# Design review: a helical minibinder for Blastopirellula marina HPr

Target, the phosphocarrier protein HPr from Blastopirellula marina: MGGGRRRTYRRIDSAPRRLNRNLSVGEMTHQHATRRIVIKNQQGLHARPADAFVKLANQFQANVEIERDTLRVSGKSILDLLTLVAEQGVQLTIIADGPDAEAAADALAALVDTFVEEDEQPDTQPD

Starting design, an 83-residue minibinder: QPSEDYVDFLLEALKEQGDNAEDVEKKIEKLKELRRQYEKQLDEARKKGGDKEEIRYLERQIRIIDAFIEYLREVLERFKEKQ

Predicted structure:
């Protein structure tokens, strides 16, 4: 190996996280992360929770897919998520691939855990 | 069946995503194809005197798909009215 020194491998010691984010980013270009989740809210993965999911997913660089049984769709498209038609109790798998895939999968799984039924009854108690 | 408030919410969310009427039409067709696959599985399950749990599952999937197609049809009408 030319030069015999790995100075390009060393981080810039005088810069405490200058947000150029690891000079060796090319080595870890893609992570793969999966997270199994269960839809807990009463109305399932309808437009409102799906919108929240997509907005969060779009904050990450990783590609995000959601799988139900044999159906796999983009987690960054509300139309795709609605295709899952996931009712309460359905198990889904979040699949993330990219430089921030672990963070994306963790954040999205945590979001799903916060879906609550109260958001779905503003005063719609008909019977 | 969702209320008009739900259809309005979905429409605004789709607009924020940059989706248009053509995108909605494509998804309706994809949902129709998925529905046909479940219908075929349901017919096969009934013919073999199938497991009641399997039949109920397939029937439920078809009902859920139909509900979402109805949502998307309403959204499609709104795209055509507002654009």
């Amino acid at each position: 190996m030319g030069g015999g020194r790995r100075r390009t491998y060393r981080r810039i010691d005088s810069a405490p996280r200058r947000l150029n984010r690891n000079l060796s980013v090319g080595e870890m270009t893609h992570q793969h992360a999966t997270r199994r989740i269960v839809i807990k809210n009463q109305q399932g993965l309808h437009a409102r929770p799906a919108d929240a999911f997509v907005k969060l997913a779009n904050q990450f660089q990783a590609n995000v897919e959601i799988e139900r049984d044999t159906l796999r769709v983009s987690g960054k498209s509300i139309l795709d998520l609605l295709t899952l038609v996931a009712e309460q109790g359905v198990q889904l798998t979040i699949i993330a691939d990219g430089p921030d895939a672990e963070a994306a999968a963790d954040a999205l799984a945590a979001l799903v855990d916060t879906f609550v039924e109260e958001d779905e009854q503003p005063d719609t108690q008909p019977d | 069946q969702p209320s008009e408030d739900y259809v309005d919410f979905l429409l605004e969310a789709l607009k924020e995503q940059g989706d248009n009427a053509e995108d909605v039409e494509k998804k309706i067709e994809k949902l129709k194809e998925l529905r046909r696959q479940y219908e075929k599985q349901l017919d096969e399950a009934r013919k073999k005197g199938g497991d009641k749990e399997e039949i109920r599952y397939l029937e439920r999937q078809i009902r859920i798909i139909d509900a979402f197609i109805e949502y998307l049809r309403e959204v499609l009408e709104r795209f055509k009215e507002k654009q």

The site on HPr combined a largely nonpolar patch (A47, I78, L79, L82, T83 and V85) with charged residues, including R48, D51, K55, R68, D69, D80 and E87. The binder met it with three helices. Helix 1 lay against the target's A47, R48, D51, I78 and L79, helix 2 against L79, D80 and T83, and helix 3 against L82, V85 and E87, with hydrogen bonds to R68 and D69.

All structures and binding effects here were computed, and none was measured. Each variant was made from, and compared with, the best design so far, called the template. Substitutions always refer to the binder.

## 1. L34V

L34V shortened a helix 2 leucine that only grazed the target's L71 and T83. Binding held steady, per the model, and the template stayed as it was. The valine made no lasting contact with HPr, suggesting that the leucine's light touch had been worth little at this stage.

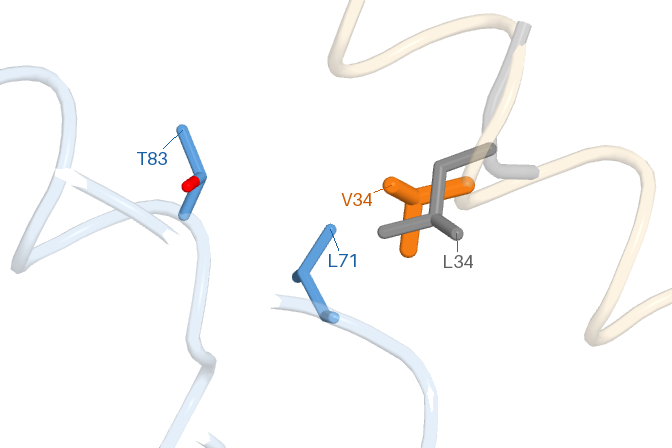
L34V beside the target's L71 and T83, with the old side chain gray, the new one orange and target residues blue, as in all the close-ups. Only one of the repeated predictions is pictured each time, with dashes for its possible hydrogen bonds; the discussion ignores those that don't recur across predictions.

## 2. Y6E and Q61S

Y6E replaced a helix 1 tyrosine that hydrogen-bonded to the target's Q43, and Q61S replaced a helix 3 glutamine that hydrogen-bonded to its R68. With both applied, binding was predicted to strengthen, and this variant became the template. E6 had no steady partner on HPr, and S61 only brushed R68. These contacts did not explain the gain, and neither substitution was tested alone.

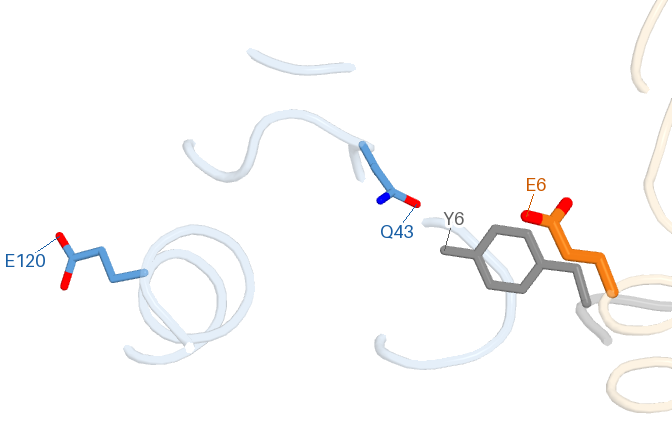
Y6E, with the target's Q43 and E120.

## 3. F9H

F9H put a smaller, polar ring in place of the helix 1 phenylalanine that packed against the target's A47, R48 and D51. Binding was expected to fall far below the template's. The histidine kept those neighbors and added hydrogen bonds to R48 and D51, but the binder's L10 lost its packing on A47. The new bonds probably could not repay the cost of taking polar groups out of water and loosening the nearby packing.

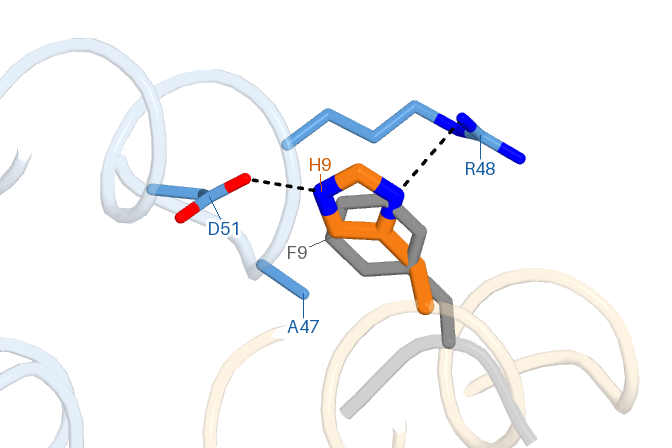
F9H among the target's A47, R48 and D51.

## 4. F9L

F9L exchanged the same phenylalanine, seated on the target's A47, R48 and D51, for an aliphatic side chain. Modelled binding dropped, though less steeply than with histidine. The leucine still packed on A47 and R48 but no longer reached D51. Nonpolar character seemed to preserve part of the interaction, while the broad, flat ring covered the surface more fully.

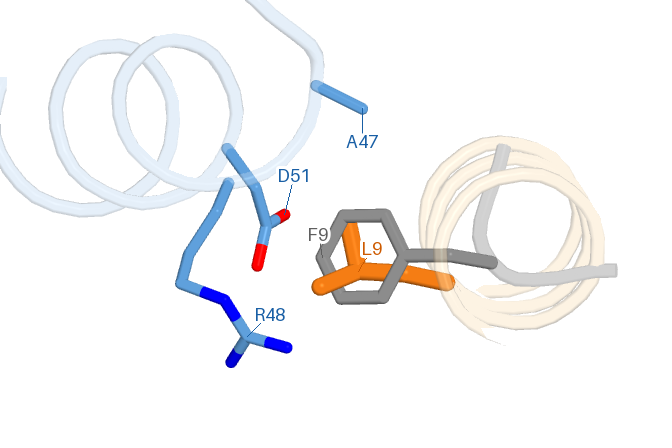
F9L, with the target's A47, R48 and D51.

## 5. Q17A and F68I

Q17A trimmed a helix 1 glutamine that packed on the target's I78 and hydrogen-bonded to its backbone. F68I replaced a helix 3 ring resting on the target's L82, T83 and V85. Together they were predicted to weaken binding greatly. The binder could not be placed reliably on HPr, so no new contacts could be read, and this variant alone could not show which substitution was responsible.

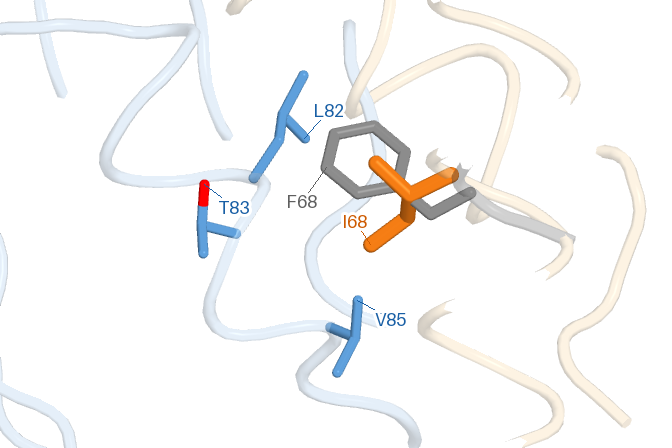
F68I, overlaid on the template's pose, with the target's L82, T83 and V85.

## 6. L10E

L10E introduced a carboxylate where a helix 1 leucine packed against the target's A47, I78 and L82. Binding was expected to decrease sharply, and the binder's position on HPr became uncertain. Those target side chains are all nonpolar, so a glutamate among them would probably have shed its water without finding a compensating partner.

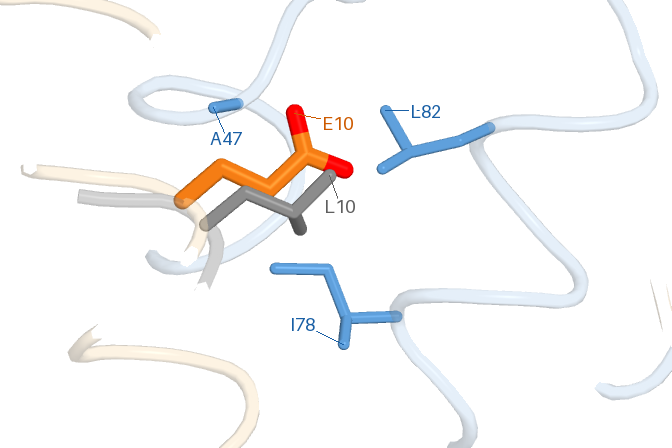
L10E among the target's A47, I78 and L82.

## 7. Q17A

Q17A was next tried alone, removing the glutamine that lay against the target's I78 and bonded to its backbone. Binding fell steeply, per the model, and no dependable pose emerged. This substitution was therefore enough to produce a loss like that of variant 5, leaving the effect of F68I unknown. Alanine has neither the reach nor the amide for that hydrogen bond, which may have helped fix helix 1 in place.

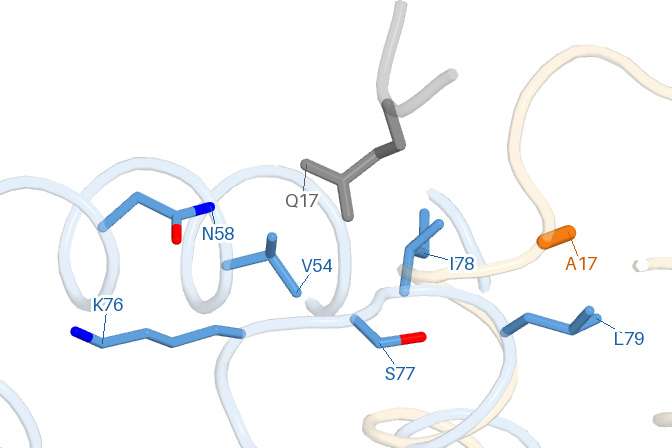
Q17A, overlaid on the template's pose, with the target's V54, N58 and K76 through L79.

## 8. I64M

I64M changed a helix 3 isoleucine that packed on the target's V85 and E87. With methionine there, binding was predicted to strengthen, and the variant became the new template. M64 packed on V85 but, in this structure, not on E87, so added contacts did not account for the gain. An unbranched, flexible side chain may have fitted V85 more comfortably, and methionine also tends to suit a helix better than isoleucine does.

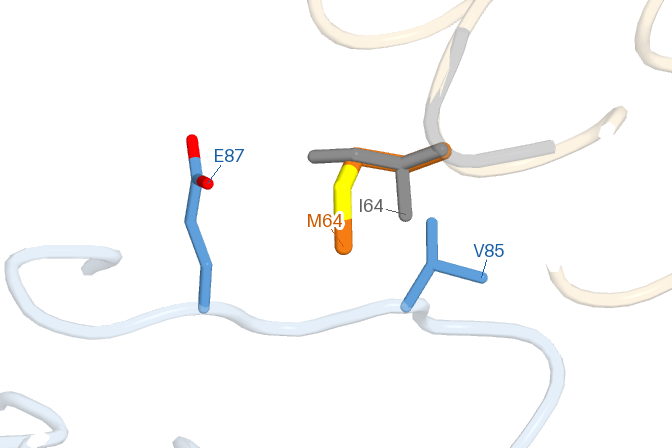
I64M, with the target's V85 and E87.

## 9. Q17T

Q17T placed a short polar side chain at position 17. In the updated template, the glutamine hydrogen-bonded to the backbone of the target's K76 and I78 and still packed on I78. Binding was expected to decrease greatly. The threonine had no stable contact with HPr. Polarity alone was apparently insufficient, probably because the hydroxyl sat too close to its own helix to reach the target's backbone.

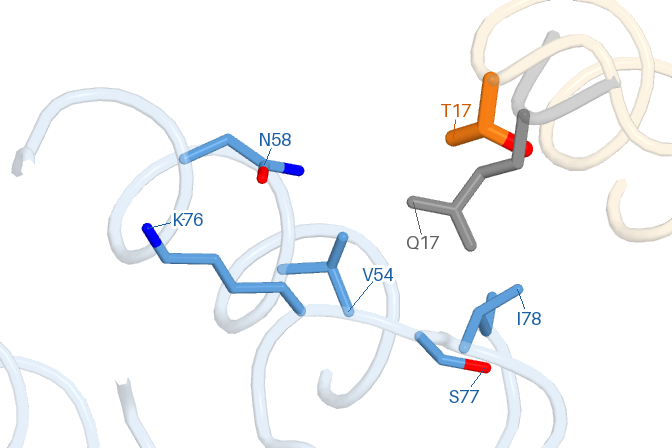
Q17T, with the target's V54, N58, K76, S77 and I78.

## 10. Q17G and E25Q

Q17G removed the side chain that bonded to the target's backbone at K76 and I78, while E25Q neutralized a helix 2 glutamate with no regular partner on HPr. Modelled binding dropped sharply, and the pose was left unresolved. Glycine was the likelier cause, given the other results at position 17 and its tendency to loosen helices, but the two substitutions were not separated.

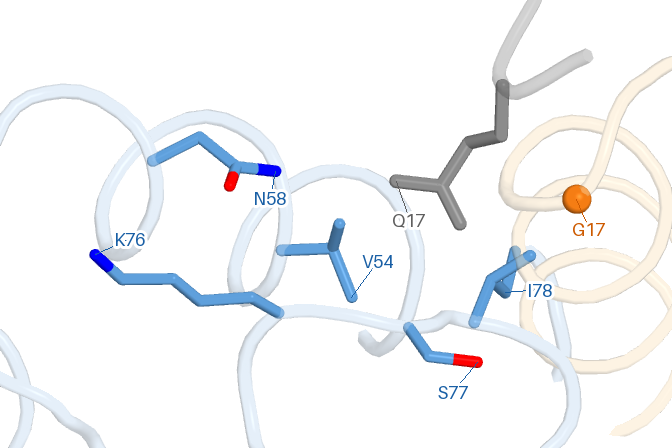
Q17G, overlaid on the template's pose, with the target's V54, N58, K76, S77 and I78.

## 11. F9Q

F9Q substituted a flexible amide for the ring covering the target's A47, R48 and D51. Binding was predicted to weaken greatly. The glutamine only skimmed R48, and the binder's L10 again lost its packing on A47. As with histidine, a polar residue at position 9 seemed to unsettle the neighboring leucine as well as its own patch.

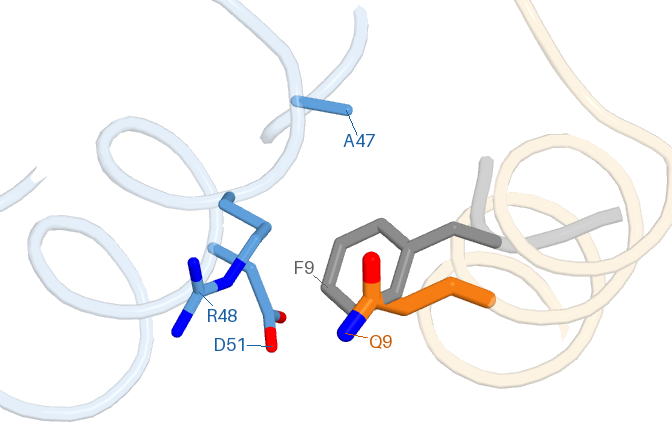
F9Q, with the target's A47, R48 and D51.

## 12. F9W and Q17I

F9W enlarged the ring on the target's A47, R48 and D51, and Q17I replaced the glutamine bonded to its K76 and I78 backbone with a branched hydrocarbon. Binding was expected to fall far below the template's, and no trustworthy placement was found. Isoleucine cannot make the glutamine's side-chain hydrogen bonds, which could have explained the whole loss. Whether tryptophan fitted at position 9 remained open.

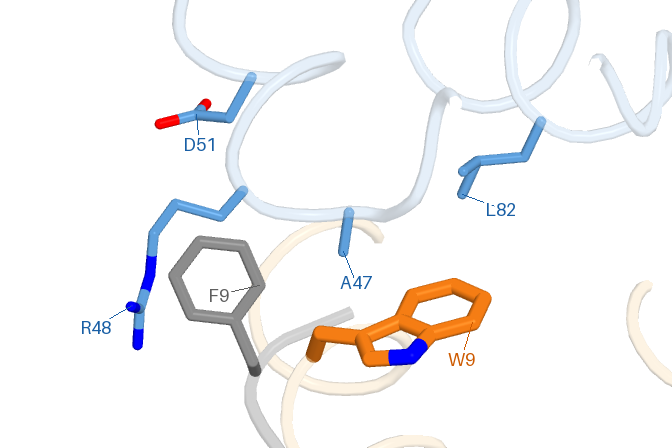
F9W, with the target's A47, R48, D51 and L82.

## 13. F9D

F9D put a short acidic side chain where the phenylalanine packed on the target's A47, R48 and D51. Binding dropped steeply, per the model. The aspartate formed a salt bridge with R48 but retained none of the ring's packing. This part of HPr evidently favored nonpolar cover despite its charges, as the stalks of arginine and aspartate also offer carbon surface to pack against.

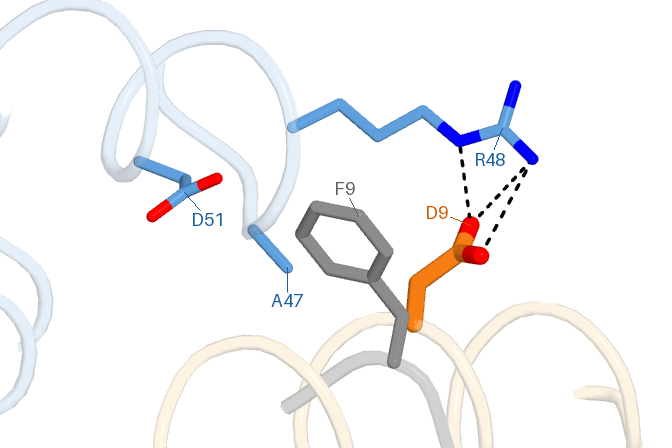
F9D, with the target's A47, R48 and D51.

## 14. K30F

K30F introduced an aromatic ring in place of a helix 2 lysine that had no consistent contact with HPr. Binding was predicted to strengthen, and this variant took over as the template. F30 packed on the target's L71 and T83, and the binder's I65 gained packing on V85. The ring probably extended the nonpolar interface over surface that the lysine had left unused, and may have helped helix 3 settle closer.

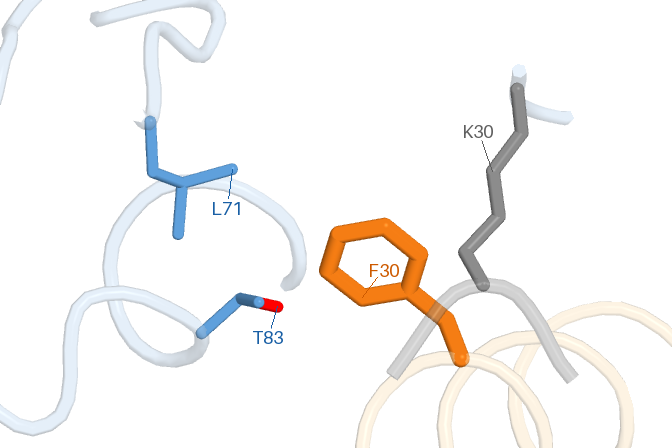
K30F, with the target's L71 and T83.

## 15. L14V and I65S

L14V shortened a helix 1 leucine resting on the target's L79, and I65S replaced the helix 3 isoleucine now resting on its V85. Binding was expected to decrease relative to the template. V14 still packed on L79, but S65 made only a glancing contact with V85, and the binder's L72 lost its packing on L79. Thinner nonpolar coverage was a plausible cause, though this pair alone could not apportion it.

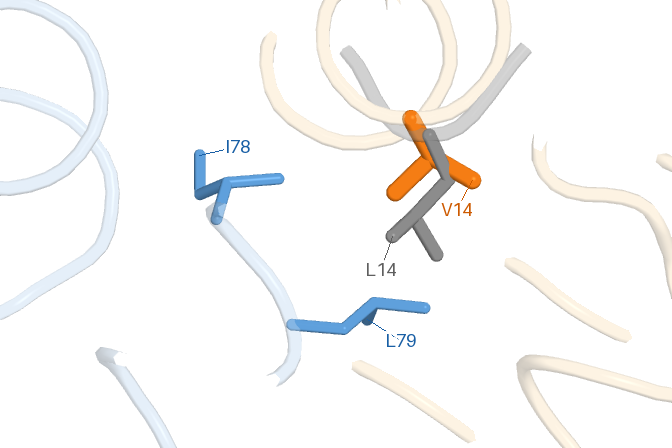
L14V, with the target's I78 and L79.

## 16. K40R and E81A

K40R in helix 2 and E81A in helix 3 changed residues that had no sustained contact with HPr. Modelled binding stayed about level, and the template was kept. Neither new side chain engaged the target, consistent with both positions lying outside the interface.

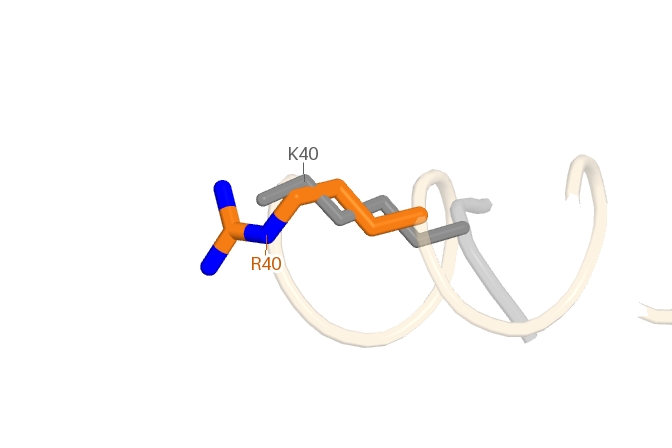
K40R, with no target residue near enough to be drawn.

## 17. E16R

E16R reversed the charge of a helix 1 glutamate that formed a salt bridge with the target's K55 while sitting near its like-charged D51. Binding was predicted to persist essentially unchanged, so the substitution was not carried forward. The arginine paired with D51 and sat near K55. With opposite charges side by side on HPr, the reversal apparently traded one mix of attraction and repulsion for another.

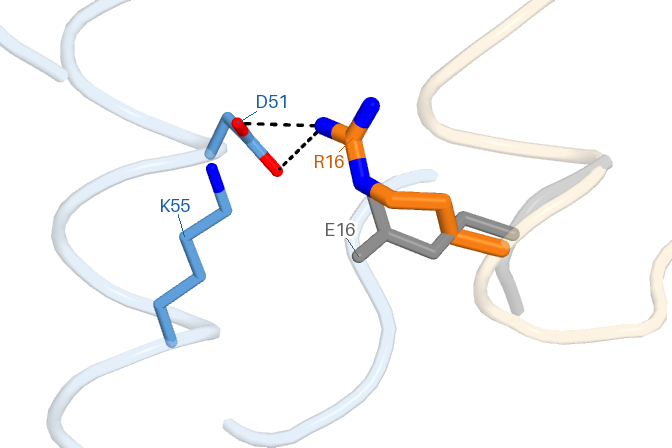
E16R, with the target's D51 and K55.

## 18. I65S

I65S was tried by itself, replacing the isoleucine packed against the target's V85. Binding was expected to decrease. The serine scarcely reached V85, suggesting that a small polar group could not stand in for the nonpolar contact. This substitution was enough to give a loss of the kind seen in variant 15, although it did not establish that L14V was harmless.

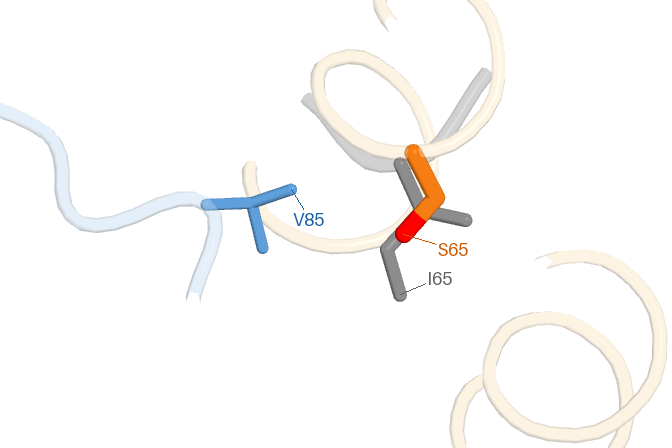
I65S beside the target's V85.

## 19. D5E

D5E lengthened a helix 1 aspartate that lay at the fringe of the target's R48. Binding held steady, per the model, and the template was retained. The glutamate touched R48 just as lightly, so the extra reach seemed to buy no useful charge pairing.

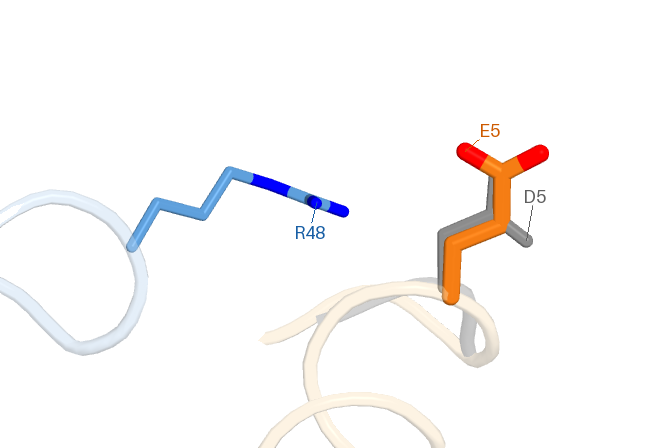
D5E beside the target's R48.

## The resulting design

The best design was variant 14, which carried Y6E, Q61S, I64M and K30F. It was predicted to bind far better than the starting design, and its interface was modelled with confidence.

Final sequence: QPSEDEVDFLLEALKEQGDNAEDVEKKIEFLKELRRQYEKQLDEARKKGGDKEEIRYLERSIRMIDAFIEYLREVLERFKEKQ

In this complex, the binder's S61 hydrogen-bonded to the target's R68, M64 packed on both V85 and E87, and L34 joined F30 against L71. The light contacts seen earlier at positions 34 and 61 had thus become firmer.

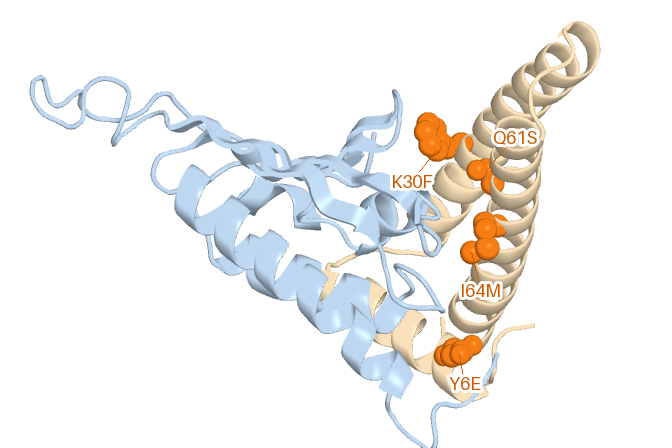
The final complex, with the target pale blue, the binder pale orange and the side chains that differ from the start shown as orange spheres.

## What the predictions favor on HPr

On binder helix 1, the predictions favored phenylalanine at position 9 over the target's A47, R48 and D51, a nonpolar residue such as leucine at 10 against A47 and L82, and glutamine at 17 reaching the backbone of K76 and I78. These were the most sensitive positions tested.

On helices 2 and 3, they favored broad nonpolar coverage: an aromatic ring at position 30 against the target's L71 and T83, with methionine at 64 and isoleucine at 65 against V85. The binder's F68 covered L82, T83 and V85, its L14 and L72 covered L79, and its K27 and Y57 bonded to D80 and to R68 and D69, respectively. The individual value of these residues was not isolated. Binder positions 5, 16, 40 and 81 accepted the substitutions tried with little predicted effect.

The predictions argued against shortening Q17, placing a charge at position 10, or putting a small polar residue at 65. They also argued against trading the phenylalanine at position 9 for a polar side chain, even one that gained hydrogen bonds or a salt bridge.